The target is a bacterial DUF4410 domain-containing protein. Its binding site spans a helix, neighboring strands and several loops.

Target sequence: MLLAGAAGGIRWTPPKSWKAQPERPMRAATYTVPAAPGDAEPGECAVFYFGPGQGGGVDENIRRWIGQFSAVDGKPATRAASVRGMKVTHIDVSGSYAGMGGPMAPARTPKPGYRLLGAIIEGPEGAVFFKLTGPAKTVAAARAEFEAMIESAAKG

Starting minibinder, 85 residues: MTREERVKVVREELSRKRSIALNKFEELGNVEPDEEERKAFERHIYTIEYHIEKLDKGDIEEVKREVDKALFKFLKLYEKVMKRR

All structures and binding effects here are computed estimates, and none has been tested experimentally. Each variant makes substitutions in the current lead, the best binder design so far.

## Variant 1

Problem: Binder N23, in helix 1, hydrogen-bonds to target R64 and Q68. In which direction does N to E at position 23 push predicted binding?

Solution: Sharply downward, so the starting design stays. The variant has no reliable pose from which to read contacts. Glutamate might seem suited to a neighboring arginine, but it lacks asparagine's hydrogen-bond donor, which this spot may need.

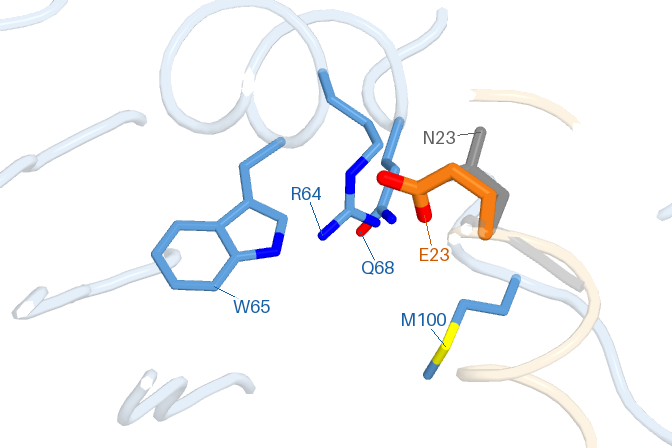
N to E at position 23, overlaid on the earlier pose near target R64 and Q68, with the old side chain gray, the new one orange and target residues blue. Here and below, any dashes link polar atoms that lie close in one sampled model; the text goes by what most predictions agree on, which may be fewer bonds.

## Variant 2

Problem: Binder R18, in helix 1, forms a salt bridge with target E60, while binder K83, in helix 3, has no lasting contact. Is R to K at position 18, with K to D at position 83, bad news for binding?

Solution: Yes, predicted binding suffers, and both are dropped. The modeled placement is uncertain. Lysine may bridge to target E60 less effectively than the longer arginine, although the two substitutions cannot be separated.

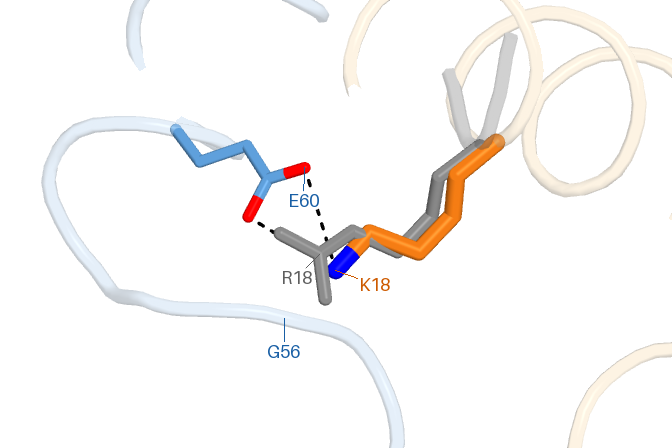
R to K at position 18, beside target G56 and E60.

## Variant 3

Problem: Binder E32, in the loop after helix 1, makes no consistent target contact. Would E to Q at position 32 strengthen the grip?

Solution: No, predicted binding stays roughly level, and the current lead stands. The glutamine rests against target P25, a contact that apparently adds little.

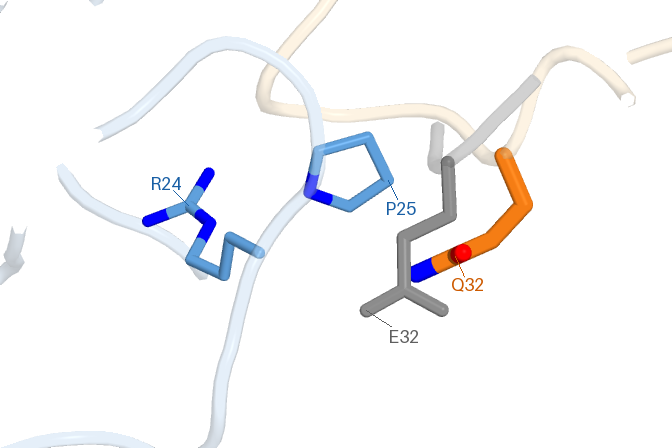
E to Q at position 32, near target R24 and P25.

## Variant 4

Problem: Binder E42, in helix 2, has no regular partner on the target. Does E to F at position 42 outperform the current lead?

Solution: It does, by a large predicted margin, and becomes the current lead. The ring packs against target M26 and F50, probably covering a nonpolar patch that suits a charged glutamate poorly. Elsewhere, binder S15 gains a hydrogen bond to target E60 and binder P33 meets target P25, while binder E49 loses its bond to the target G55 backbone.

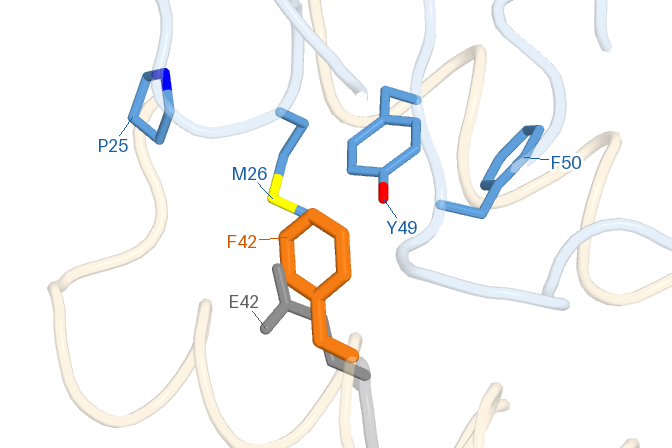
E to F at position 42, with target M26 and F50.

## Variant 5

Problem: Binder E49, in helix 2, lies against target Q54, and the binder's terminal R85 has no stable contact. Evaluate E to S at position 49 with R to I at position 85: better, worse or equivalent?

Solution: A better predicted binder, so both carry forward. Binder S49 keeps the packing on target Q54 and adds a hydrogen bond to it, while I85 finds no steady partner. A small hydroxyl plausibly suits this polar loop, though neither substitution is tested alone. Hydrogen bonds from binder S15 and N30 to target E60 and R24, respectively, disappear.

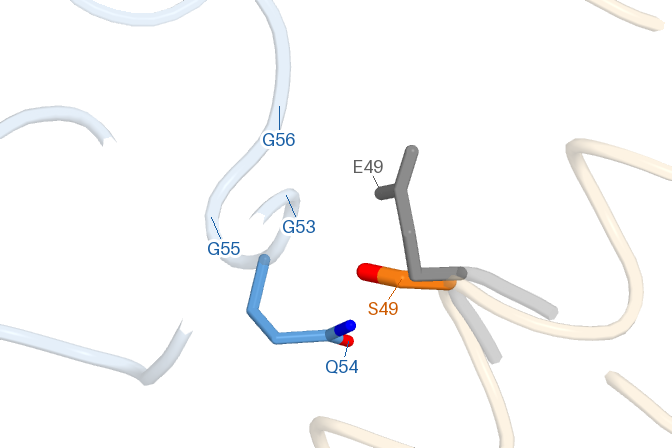
E to S at position 49, beside target Q54 and G55.

## Variant 6

Problem: Binder F42 contacts target M26 and F50, while binder E53, also in helix 2, has no persistent contact. Which way does F to P at position 42, with E to V at position 53, move predicted binding?

Solution: Far downward, and neither is kept. The proline touches target M26 but not F50, and the valine remains unengaged. Binder F25 and P33 also lose some packing. Removing the ring and straining the helix with proline are likely causes, though the valine may contribute.

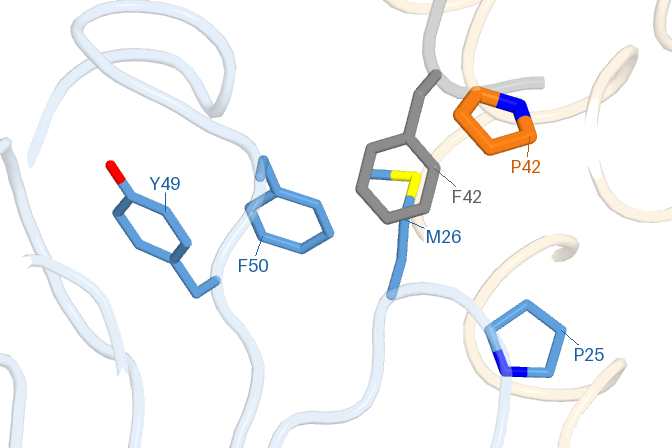
F to P at position 42, near target M26 and F50.

## Variant 7

Problem: The backbone of binder G29, in helix 1, hydrogen-bonds to target R24, and binder F42 covers target M26 and F50. Does G to Q at position 29, with F to E at position 42, spell trouble?

Solution: Yes, predicted binding falls steeply, and the current lead stays. The glutamine retains the backbone bond and adds a hydrogen bond and packing with target R27. However, the glutamate has no steady contact, and binder P33 loses target P25 and M26. Since this reverses variant 4, the missing phenylalanine is the likelier cause.

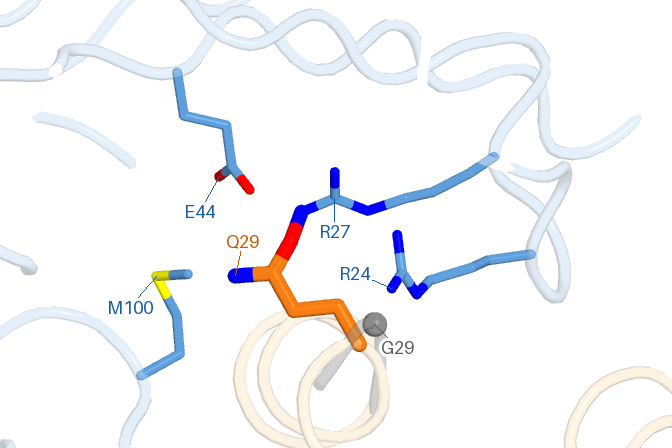
G to Q at position 29, with target R24 and R27.

## Variant 8

Problem: Binder loop residue P33 sits against target P25 and M26. Would P to V at position 33 tighten the binder's hold?

Solution: Yes, modeled binding strengthens, making this the current lead. Valine touches the same residues. Binder N30 gains hydrogen bonds to target R24 and R27, while binder F25 loses target F48 and binder F42 loses target M26. Releasing proline's backbone constraint may let the loop settle more favorably.

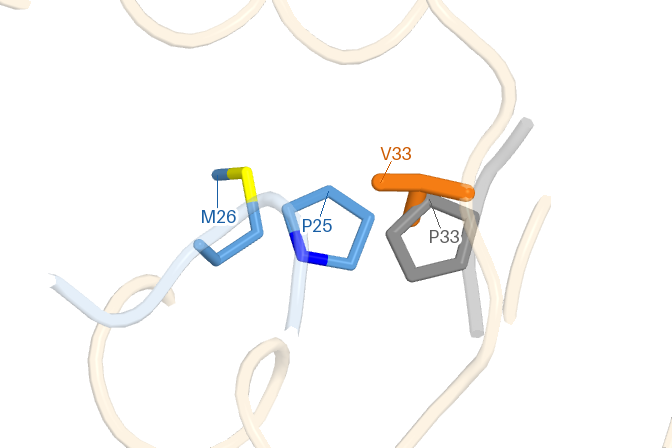
P to V at position 33, beside target P25 and M26.

## Variant 9

Problem: Binder E53, in helix 2, lacks a steady target partner. Is it fair to say that E to R at position 53 outperforms the current lead?

Solution: No, predicted performance is on par, and the substitution is left behind. The arginine hydrogen-bonds to the target G53 backbone, and binder I45 and S49 gain contacts with target Q54. The contacts do not explain the unchanged result.

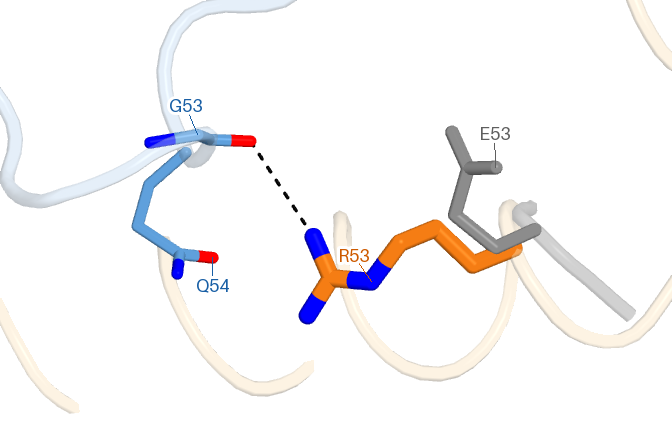
E to R at position 53, near target G53 and Q54.

## Variant 10

Problem: Binder F25, in helix 1, packs against target M26 and F50. In the current lead, binder I85 touches target P103 and M104. Evaluate F to A at position 25 with I to N at position 85: better, worse or equivalent?

Solution: Better in the prediction, and both join the current lead. The alanine only grazes target M26 and F50, and the asparagine has no lasting contact. Binder F42 regains target M26, while binder N30, V33 and R38 lose contacts. Removing a bulky ring may relieve crowding around F42, but the gain cannot be assigned to either substitution.

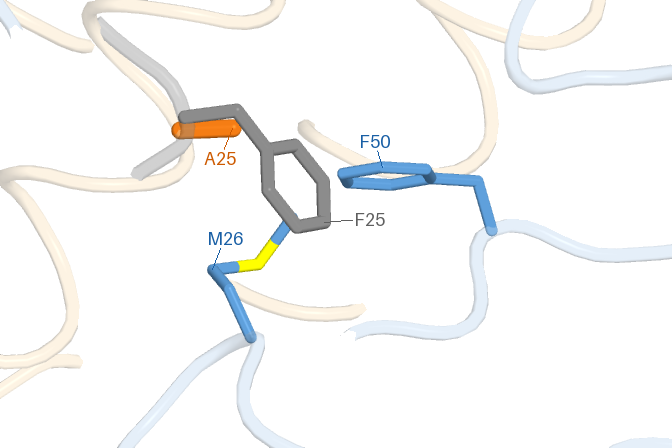
F to A at position 25, with target M26 and F50.

## Variant 11

Problem: Binder E27, in helix 1, leans on target M100 and hydrogen-bonds to the target G101 backbone. Where does E to N at position 27 push predicted binding?

Solution: Nowhere much, so E27 stays. The shorter asparagine merely brushes target M100, suggesting that the original contacts contribute little.

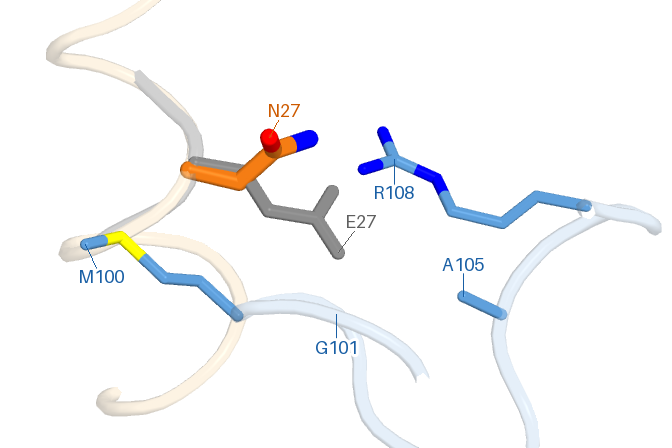
E to N at position 27, near target M100 and G101.

## Variant 12

Problem: In helix 1, binder S15 touches target E60, and binder L28 touches target M26. Is S to D at position 15, with L to R at position 28, bad news?

Solution: Yes, predicted binding suffers greatly, and both are discarded. The aspartate puts negative charge beside target E60. The arginine forms a salt bridge with target E44 but gives up M26 and approaches the target's positive R24 and R27. Repulsion at either position, or lost nonpolar packing, could be responsible.

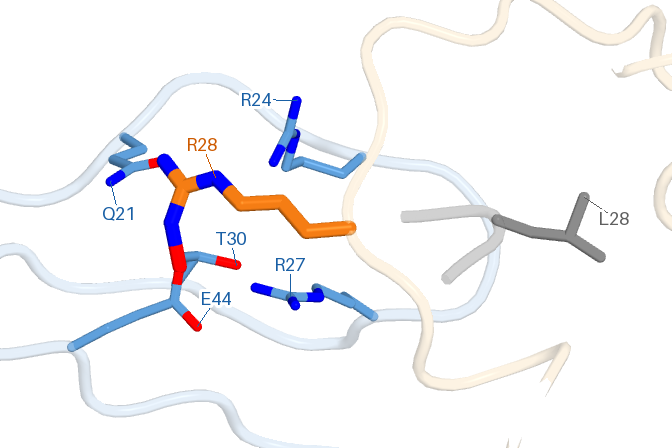
L to R at position 28, with the old binder overlaid on the new pose near target R24, R27 and E44.

## Variant 13

Problem: Binder S15 rests against target E60, while binder A40, in helix 2, has no regular contact. Would S to E at position 15, with A to G at position 40, strengthen the grip?

Solution: No, expected binding stays about the same, and neither is adopted. The glutamate sits near the like charge of target E60 but also reaches target R63 for a salt bridge, which may offset the repulsion. The glycine remains unengaged.

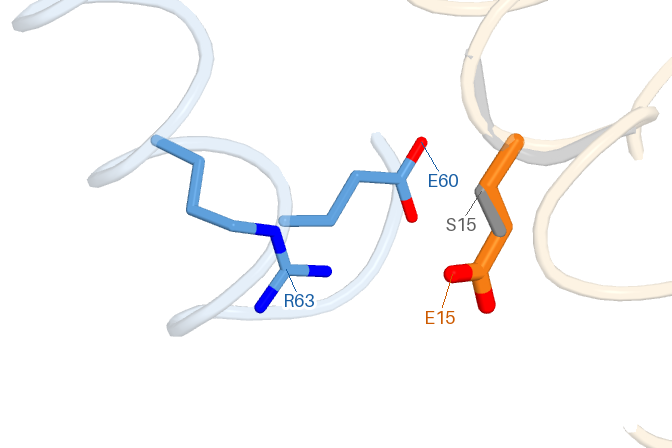
S to E at position 15, beside target E60 and R63.

## Variant 14

Problem: Binder N30, late in helix 1, hydrogen-bonds to target R24. Does N to W at position 30 outperform the current lead?

Solution: No, the predictions are on par, so N30 remains. Tryptophan packs against target R24, E44 and G102, perhaps just compensating for the lost hydrogen bond.

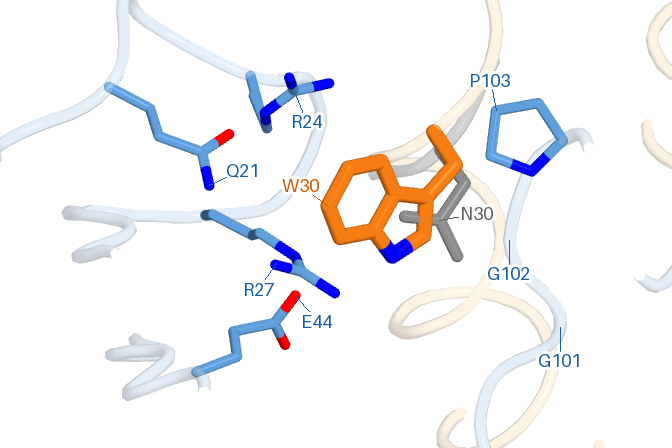
N to W at position 30, among target R24, E44 and G102.

## Variant 15

Problem: Binder N23 hydrogen-bonds to target R64 and Q68 and touches M100, while binder F42 contacts target M26 and F50. Evaluate N to W at position 23 with F to W at position 42: better, worse or equivalent?

Solution: A far worse predicted binder, so neither is retained. No dependable pose emerges. Tryptophan may be too bulky at either site, and at position 23 it cannot reproduce the amide's hydrogen bonding.

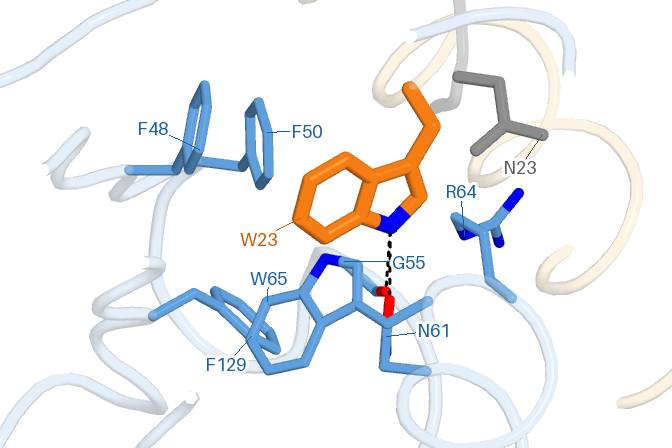
N to W at position 23, with target F50, R64 and W65.

## What the target wants

The best design overall is variant 10, predicted to bind far better than the start. It carries A25, V33, F42, S49 and N85.

Final sequence: MTREERVKVVREELSRKRSIALNKAEELGNVEVDEEERKAFFRHIYTISYHIEKLDKGDIEEVKREVDKALFKFLKLYEKVMKRN

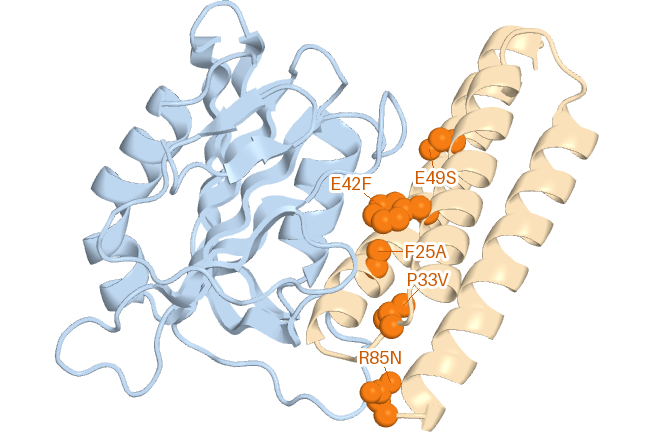
The final complex, with the target pale blue, the binder pale orange and side chains that differ from the start as orange spheres.

The predictions favor a polar network along binder helix 1, with arginine at 18 facing target E60 and asparagine at 23 facing target R64 and Q68. Binder E26 forms salt bridges with target R64 and K131, and binder L22 packs against target F50, although neither is varied here.

The clearest predicted preference is phenylalanine at binder position 42, against target M26 and F50. Valine at 33 is also favored over proline. Alanine at 25 and serine at 49 appear helpful, with support only from paired substitutions. Binder positions 27, 30, 32 and 53 tolerate the replacements tried alone, without benefit.

The predictions argue against glutamate at 23 or 42. Less directly, they discourage proline at 42, tryptophans at 23 and 42 together, and like charges near target E60 without compensation or near target R24 and R27.